# Reshaping an antibody against a carrier domain

An aspartate on a helix of the target, a carrier domain-containing protein, meets four residues of a single antibody loop. Around it lie two glutamates, several hydrophobic side chains and stretches of exposed backbone. All structures and binding effects described here are predicted by computation, and none has been measured.

Target sequence: MMTAEDLKRIMREGAGQDEGVDLDGDITDVPFTDLGYDSLALLETVSRVEREFGGPIADEIVGVAGTPGEFLRLVNLNMSGAS

Starting antibody Fv: VH: DVQLVESGGGLVQPGGSRKLSCAASGFTFSLSSMHWVRQAPEMGLEWVAYISAFERRIYYGDTVKGRFTISRDNPKNTLFLQMTSLRSEDTAMYYCAREVLDVERGVPLMAYWGQGTSVTVSS VL: NIMLTQSPSSLAVSAGERVTMSCKSTQSLVNSYNGENLLAWYQQKPGQSPKLLIYWASIRLSGVPDRFTGSGSGTDFTLTINSVQPEDLAVYYCHQDTFPHTFGGGTKLEIK

Co-folded model of the target and the binder:
């Protein structure tokens, strides 16, 4: 299972923590748009999660998950294990 | 209302080519993964091909690998199946189908199907 | 590839009767990550495209009547219709949800 701390680490690595946004706090309900993450950044995040945790993960999550909390939940539900 | 309308079928000779289209409306096409599934009159349903929403994954059934190509034009809300080297066993009704993510369980479901377009491969 | 075998190939019953049909898989359909069985049931009425009824072996899609019950696990699965209605005339297909996707050969249900 991916944890919230795993997700924060991956988000920092993929897009870099910069632009005055604090990823160290509780970001569970903060919209990705307020964190500076667009659909392309989320797709990169999905790709990094797949590489680390084995995937595959459905592309549709990018369109549905508006917050890190929703993203974490859907990814953990959607991940099918080793394929 | 979700609609999927297949077109481009018809009669074609063995060894020929045909490009099928699936026009989508009533949902955000660019965020949905799509399938082609076919049904021969005496054989039931056969899964043909899959393309993910962002095209990161494309898969084919063994009977069509190397001969068929699935593609999509997201700005035009259209899915395609390019068929080449057609054989009599490719004679079937061809359906496109849309995946919908069940957000409660995180599972993609082939929940919406078009009406189909018929391809007949005969000399 | 995972093969699905459905039985019987056809059956006829009177309205109000209980119907049971089988789907057997050459491999376990249990997803090792979430423990769910990756099996679905589709209904295809004459002249129509297939409609999804049940996924994960037993979860009914919204709007599907509760007379339709899916059960089973691993390699052996059953679709039951508890009180068949005239509108249930169709071919029923099982489907496994890993790549490459495969369908069973179908069970044709007729109403006497």
């Amino acid at each position: 299972m991916m944890t919230a701390e795993d997700l924060k680490r991956i988000m920092r690595e993929g897009a870099g923590q910069d632009e005055g946004v604090d990823l160290d706090g509780d970001i569970t309900d903060v919209p990705f748009t307020d964190l500076g993450y667009d659909s392309l950044a989320l797709l990169e995040t999905v790709s990094r999660v797949e590489r680390e945790f084995g995937g595959p993960i459905a592309d549709e999550i990018v369109g549905v998950a508006g917050t890190p909390g929703e993203f974490l939940r859907l990814v953990n539900l959607n991940m099918s294990g080793a394929s | 209302d979700v609609q999927l309308v297949e077109s481009g079928g018809g009669l074609v000779q063995p060894g020929g080519s045909r490009k099928l289209s699936c026009a989508a409306s009533g949902f955000t096409f660019s965020l949905s993964s799509m399938h082609w599934v076919r049904q021969a009159p005496e054989m039931g349903l056969e899964w043909v091909a899959y393309i993910s929403a962002f095209e990161r994954r494309i898969y084919y059934g063994d009977t069509v690998k190397g001969r068929f190509t699935i593609s999509r034009d997201n700005p035009k809300n259209t899915l395609f199946l390019q068929m080449t080297s057609l054989r009599s066993e490719d004679t079937a009704m061809y359906y496109c189908a849309r995946e919908v993510l069940d957000v409660e369980r995180g599972v993609p479901l082939m929940a919406y199907w078009g009406q189909g377009t018929s391809v007949t491969v005969s000399s | 590839n995972i093969m699905l075998t459905q039985s019987p190939s056809s059956l006829a019953v009177s309205a109000g009767e209980r119907v049971t049909m089988s789907c057997k898989s050459t491999q376990s359909l249990v997803n090792s990550y979430n423990g769910e069985n990756l099996l679905a049931w589709y209904q295809q009425k004459p002249g129509q495209s297939p409609k999804l009824l049940i996924y994960w072996a037993s979860i009914r899609l919204s709007g599907v009547p509760d007379r339709f019950t899916g059960s089973g696990s691993g390699t052996d699965f059953t679709l039951t219709i508890n009180s068949v209605q005239p509108e249930d005339l169709a071919v029923y297909y099982c489907h496994q949800d890993t790549f490459p996707h495969t369908f069973g050969g179908g069970t044709k249900l007729e109403i006497k």

Numbering runs sequentially along each chain. The aspartate is target D59, contacted by heavy-chain S52, A53, F54 and R56 in CDR-H2. CDR-H1 meets target E60 and G63, CDR-H3 reaches E60, R73 and N78, and CDR-L1 rests near the target's C-terminus. Each mutant is built from, and compared with, the current lead, which at first is the starting antibody.

## Heavy-chain S33→R and light-chain Y33→V

Heavy-chain S33 in CDR-H1 forms two hydrogen bonds with target E60, one involving backbone. Light-chain Y33 in CDR-L1 packs against target S80 and G81.

The mutant is predicted to bind far worse and is dropped. It yields no reliable model of the complex, so its contacts are unknown. Arginine could pair with a glutamate but may be too long for a serine's place, although either substitution could be responsible.

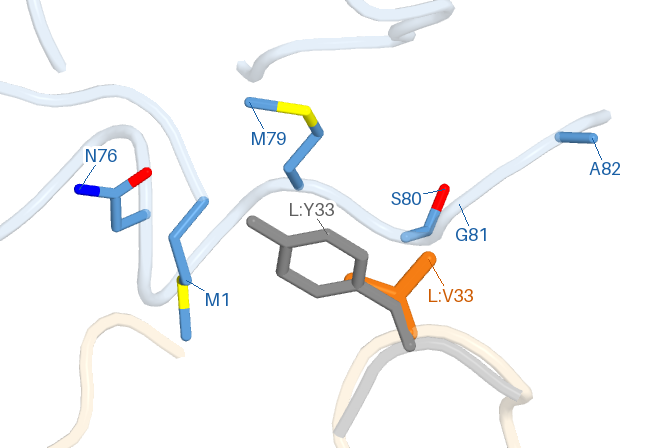
Light-chain Y33→V, overlaid on the earlier design's pose near target S80 and G81, with the old side chain gray, the new one orange and target residues blue. These views use one predicted model apiece and draw its polar contacts as dashes; the text goes by what most predictions agree on, which may be fewer bonds.

## Heavy-chain L31→F and V103→T

Heavy-chain L31 in CDR-H1 lies against target G63, and V103 in CDR-H3 makes a backbone hydrogen bond with target R73.

This mutant is a stronger predicted binder and becomes the current lead. F31 touches target S39 as well as G63, T103 retains the R73 bond, and light-chain N31 gains a hydrogen bond to the backbone of target A82. Glycine leaves open surface that a flat ring could cover well, but the two substitutions share the credit.

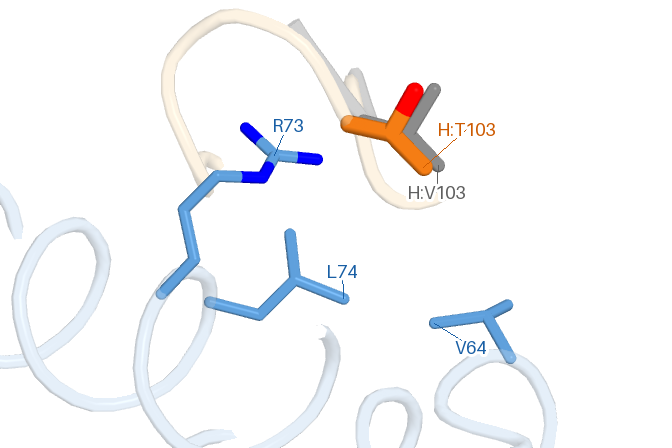
Heavy-chain V103→T beside target V64, R73 and L74.

## Heavy-chain F31→T

The ring of heavy-chain F31 spans target S39 and G63.

Predicted binding is severely impaired, and F31 stays. Threonine reaches only G63, and the bond from light-chain N31 to target A82 disappears. This position appears to need a large hydrophobic side chain.

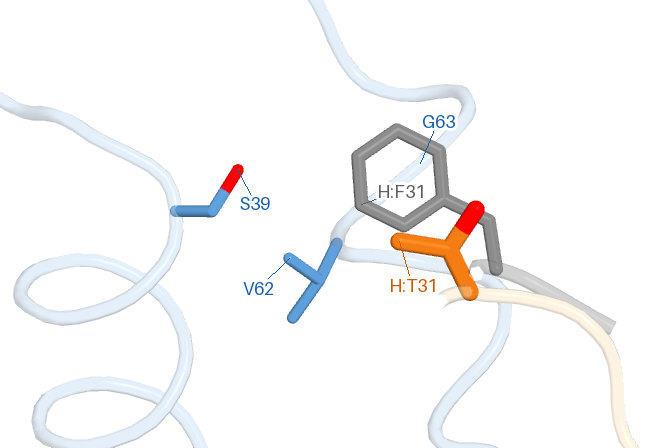
Heavy-chain F31→T near target S39, V62 and G63.

## Light-chain Y33→D

In the current lead, light-chain Y33 packs against target S80.

The computed effect on binding is stabilizing, so this mutant becomes the current lead. D33 touches the same serine, leaving the gain unexplained by contacts. An aromatic ring seems unnecessary beside this polar stretch.

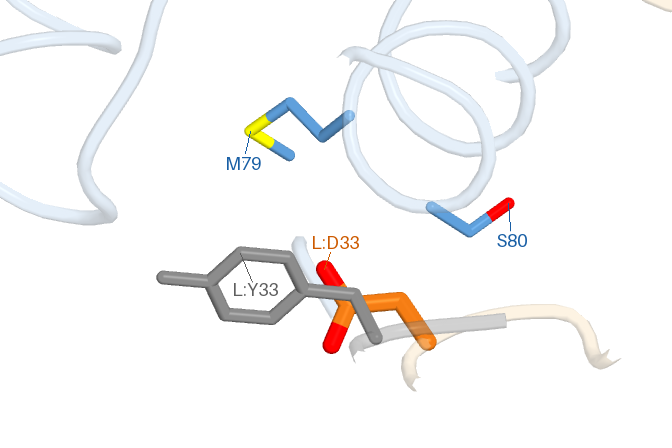
Light-chain Y33→D beside target M79 and S80.

## Heavy-chain S32→H and S52→K

Heavy-chain S32 in CDR-H1 only grazes target E60, while S52 in CDR-H2 hydrogen-bonds to target D59.

The mutant shows greatly reduced predicted binding and is set aside. H32 packs on E60, K52 forms salt bridges with target E50 and D59 and bonds to the I57 backbone, and heavy-chain F31 gains contacts. However, heavy-chain S33 loses a hydrogen bond to E60, and F54 stops packing on target D59 and V62. The larger residues probably disturb the existing fit.

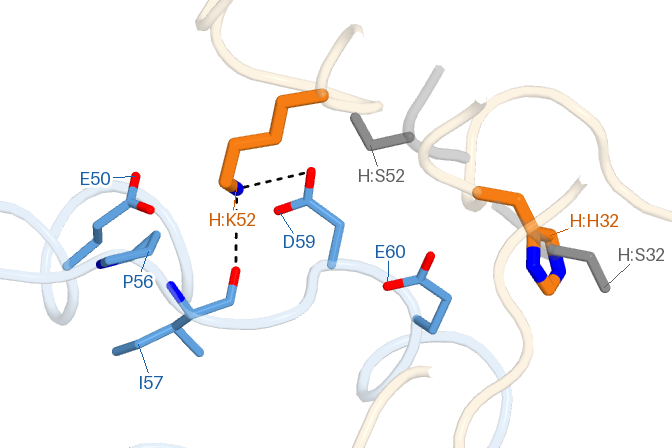
Heavy-chain S52→K and S32→H with target E50, I57, D59 and E60.

## Heavy-chain A53→I and E99→Q

Heavy-chain A53 packs on target D59 and makes a backbone hydrogen bond with it. Heavy-chain E99 in CDR-H3 sits close to the like charge of target E60.

Binding is predicted to be far worse, and both substitutions are discarded. Q99 replaces the charge repulsion with a hydrogen bond, and heavy-chain L101 gains packing on E60. Yet positions 53 and 54 both lose their backbone bonds to D59, and F54 no longer packs on D59 or target V62. Crowding by the branched isoleucine is a plausible cause, though it is not tested alone.

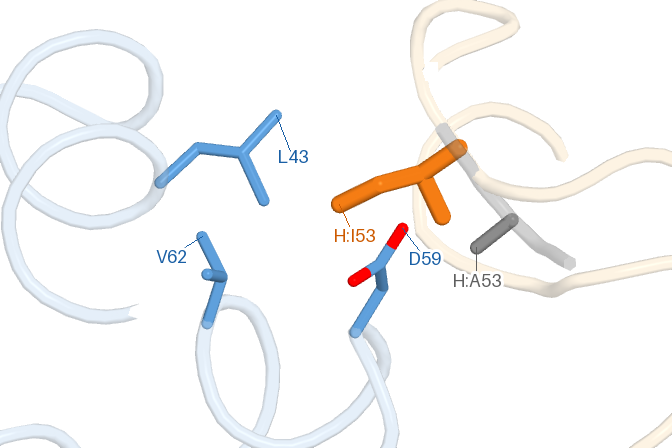
Heavy-chain A53→I near target L43, D59 and V62.

## Heavy-chain P108→V

Heavy-chain P108 in CDR-H3 makes only glancing contact with target A58, E60 and N78.

The mutant is expected to bind more strongly and takes over as the current lead. V108 still only brushes A58 and E60, but heavy-chain L101 now packs on E60. Removing proline's backbone constraint may let the loop settle more closely.

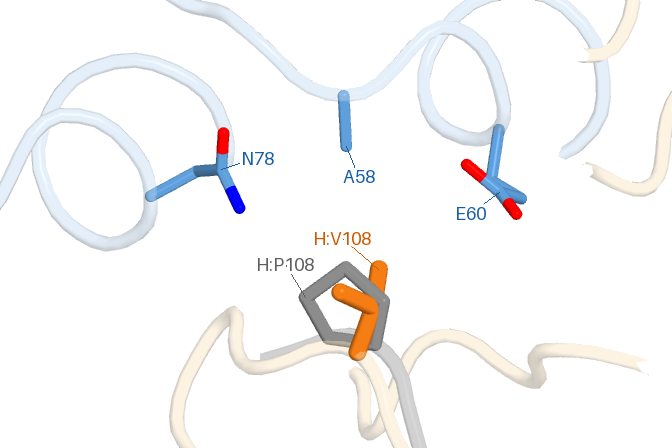
Heavy-chain P108→V near target A58, E60 and N78.

## Light-chain N31→Q

Light-chain N31 in CDR-L1 now just brushes target S80.

Predicted binding is essentially preserved, and N31 stays. The longer glutamine packs on target G81 and hydrogen-bonds to its backbone. Contacts with this probably mobile tail may be worth little.

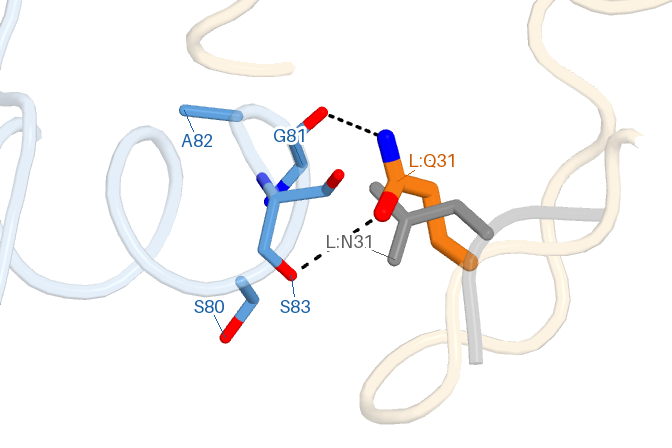
Light-chain N31→Q along target S80 to S83.

## Heavy-chain G106→Y and light-chain D33→L

Heavy-chain G106 in CDR-H3 makes a backbone hydrogen bond with target N78, and light-chain D33 rests on target S80.

The pair is predicted to destabilize binding and is not kept. Y106 packs on target L74, L77 and N78 and bonds to the A58 backbone, while heavy-chain T103 gains packing. Against this, the N78 bond goes, heavy-chain L101 leaves target V64, and light-chain L33 and N34 fail to pack on S80. The new contacts apparently do not repay these losses, and neither substitution can be singled out.

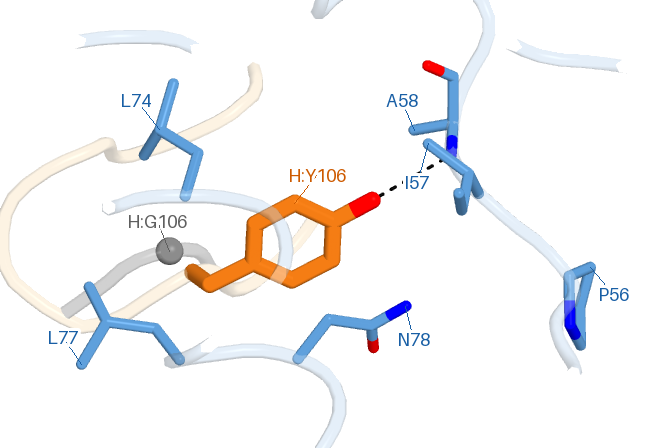
Heavy-chain G106→Y among target A58, L74, L77 and N78.

## Heavy-chain T103→E

Heavy-chain T103 holds the backbone hydrogen bond with target R73.

The mutant shows about the same predicted binding, so T103 remains. Glutamate keeps that bond and packs on target V64, but forms no salt bridge with R73. Valine, threonine and glutamate all support the bond, suggesting that it depends little on the side chain.

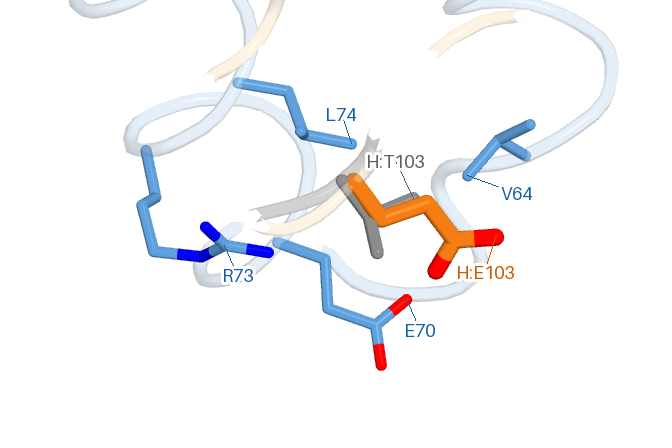
Heavy-chain T103→E near target V64, E70, R73 and L74.

## Heavy-chain S52→R

The hydroxyl of heavy-chain S52 hydrogen-bonds to target D59.

The prediction is much worse binding, and the mutant is dropped. R52 forms salt bridges with target E50 and D59, and heavy-chain F31 gains contacts. Meanwhile heavy-chain R56 loses its own E50 bridge and its packing on target L43, S33 loses a bond to target E60, and heavy-chain E55 comes near the like charge of E50. As with lysine, a long cation here seems to displace good interactions, even when it is the only substitution.

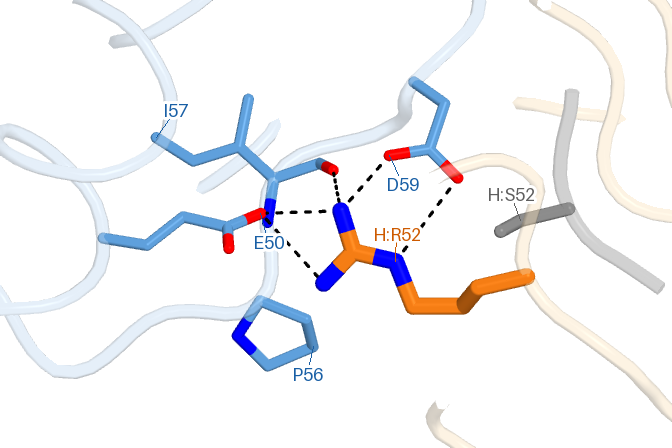
Heavy-chain S52→R with target E50, P56, I57 and D59.

## Heavy-chain E99→G and light-chain D33→N

Heavy-chain E99 lies near the negative charge of target E60, and light-chain D33 packs on target S80.

This mutant is predicted to bind about as well as the current lead, which is retained. G99 hardly touches E60, heavy-chain V108 now packs on it, and light-chain N33 only grazes target M79. The repulsion may be mild, or its relief may be offset by the lost S80 contact.

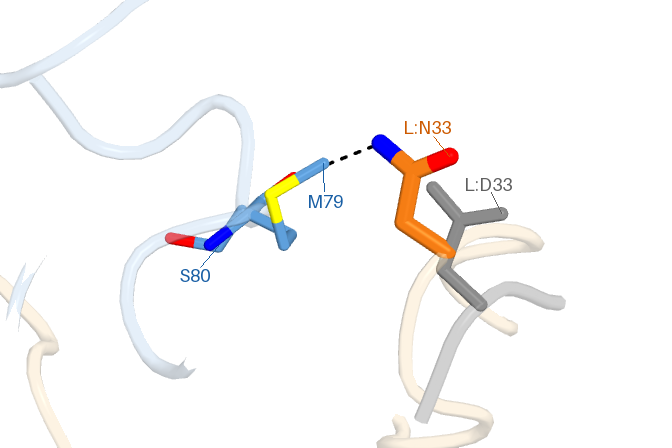
Light-chain D33→N beside target M79 and S80.

## Light-chain N31→D

Light-chain N31 has only its faint contact with target S80.

Predicted binding is little changed, and the substitution is not carried forward. Aspartate packs on target G81. Together with the glutamine result, this suggests a peripheral position that accepts several polar side chains.

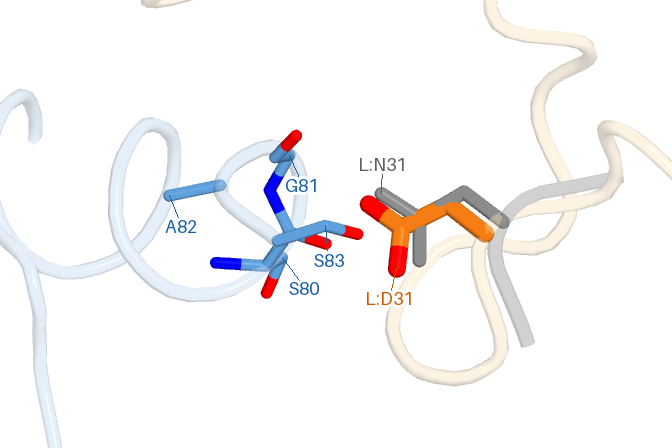
Light-chain N31→D along target S80 to S83.

## Heavy-chain F54→A

Heavy-chain F54 packs against target L43, D59 and V62 and makes a backbone hydrogen bond with D59.

The computed effect on binding is destabilizing, so F54 stays. Alanine keeps the backbone bond but loses the packing. Heavy-chain S52 also loses its bond to D59, and R56 its contacts with target L43 and I57. The ring probably both covers a hydrophobic patch and steadies its neighbors.

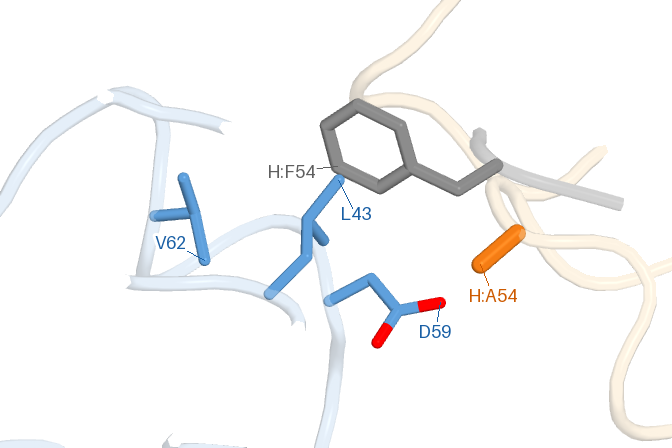
Heavy-chain F54→A facing target L43, D59 and V62.

## Heavy-chain A53→F and G106→D

Heavy-chain A53 sits against target D59 and G106 beside target N78, each making a backbone hydrogen bond.

The mutant shows sharply reduced predicted binding and is rejected. No dependable bound arrangement emerges. Both substitutions enlarge small residues at close contacts, and either could disrupt the fit.

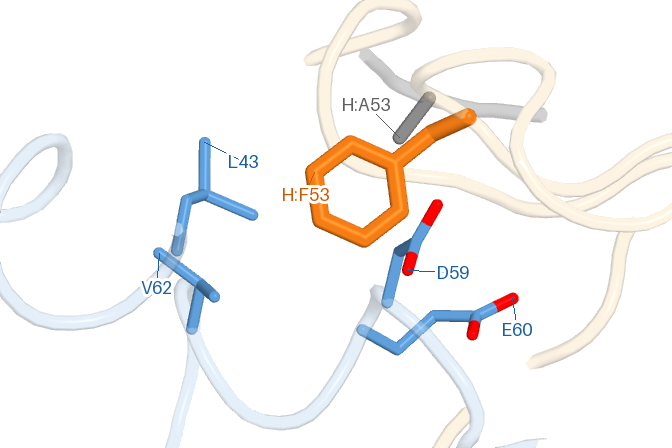
Heavy-chain A53→F near target L43, D59, E60 and V62.

## The resulting design

The best design carries heavy-chain L31→F, V103→T and P108→V with light-chain Y33→D. It is predicted to bind far better than the starting antibody, with a confidently modelled interface.

Final sequence: VH: DVQLVESGGGLVQPGGSRKLSCAASGFTFSFSSMHWVRQAPEMGLEWVAYISAFERRIYYGDTVKGRFTISRDNPKNTLFLQMTSLRSEDTAMYYCAREVLDTERGVVLMAYWGQGTSVTVSS VL: NIMLTQSPSSLAVSAGERVTMSCKSTQSLVNSDNGENLLAWYQQKPGQSPKLLIYWASIRLSGVPDRFTGSGSGTDFTLTINSVQPEDLAVYYCHQDTFPHTFGGGTKLEIK

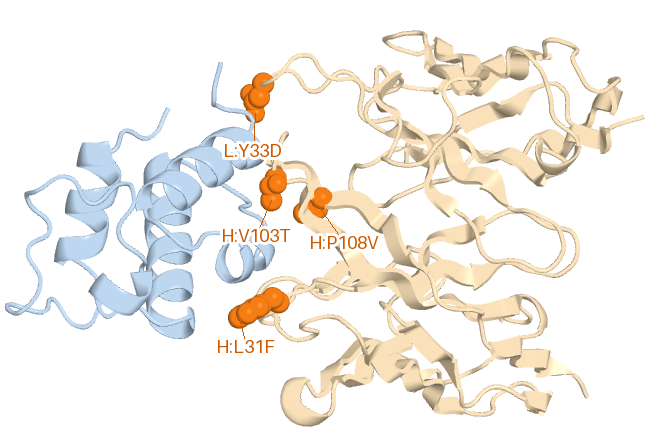
The final complex, with the target pale blue, the antibody pale orange and side chains that differ from the start as orange spheres.

## What this target wants from a binder

The predictions favor small residues around target D59 and E60: serines at heavy-chain 33 and 52 and alanine at 53. Beside them, they favor phenylalanines at heavy-chain 31, over target S39 and G63, and at 54, over L43 and V62. Heavy-chain R56 and R57, never substituted, already supply salt bridges to target E50, with R56 also reaching D59.

In CDR-H3, the favored design packs L101 against target E60, I61, V64 and L74, keeps backbone bonds from positions 103 and 106, and has valine instead of proline at 108. At the edge, light-chain 33 does better with aspartate than tyrosine, while light-chain 31 tolerates several polar residues.

The models argue against shrinking either phenylalanine or placing a long cation at heavy-chain 52. Enlarging heavy-chain 33, 53 or 106 also looks risky, though that evidence comes only from paired substitutions. On this acidic surface, new salt bridges appear to be a poor trade when they disturb the existing hydrogen bonds and packing.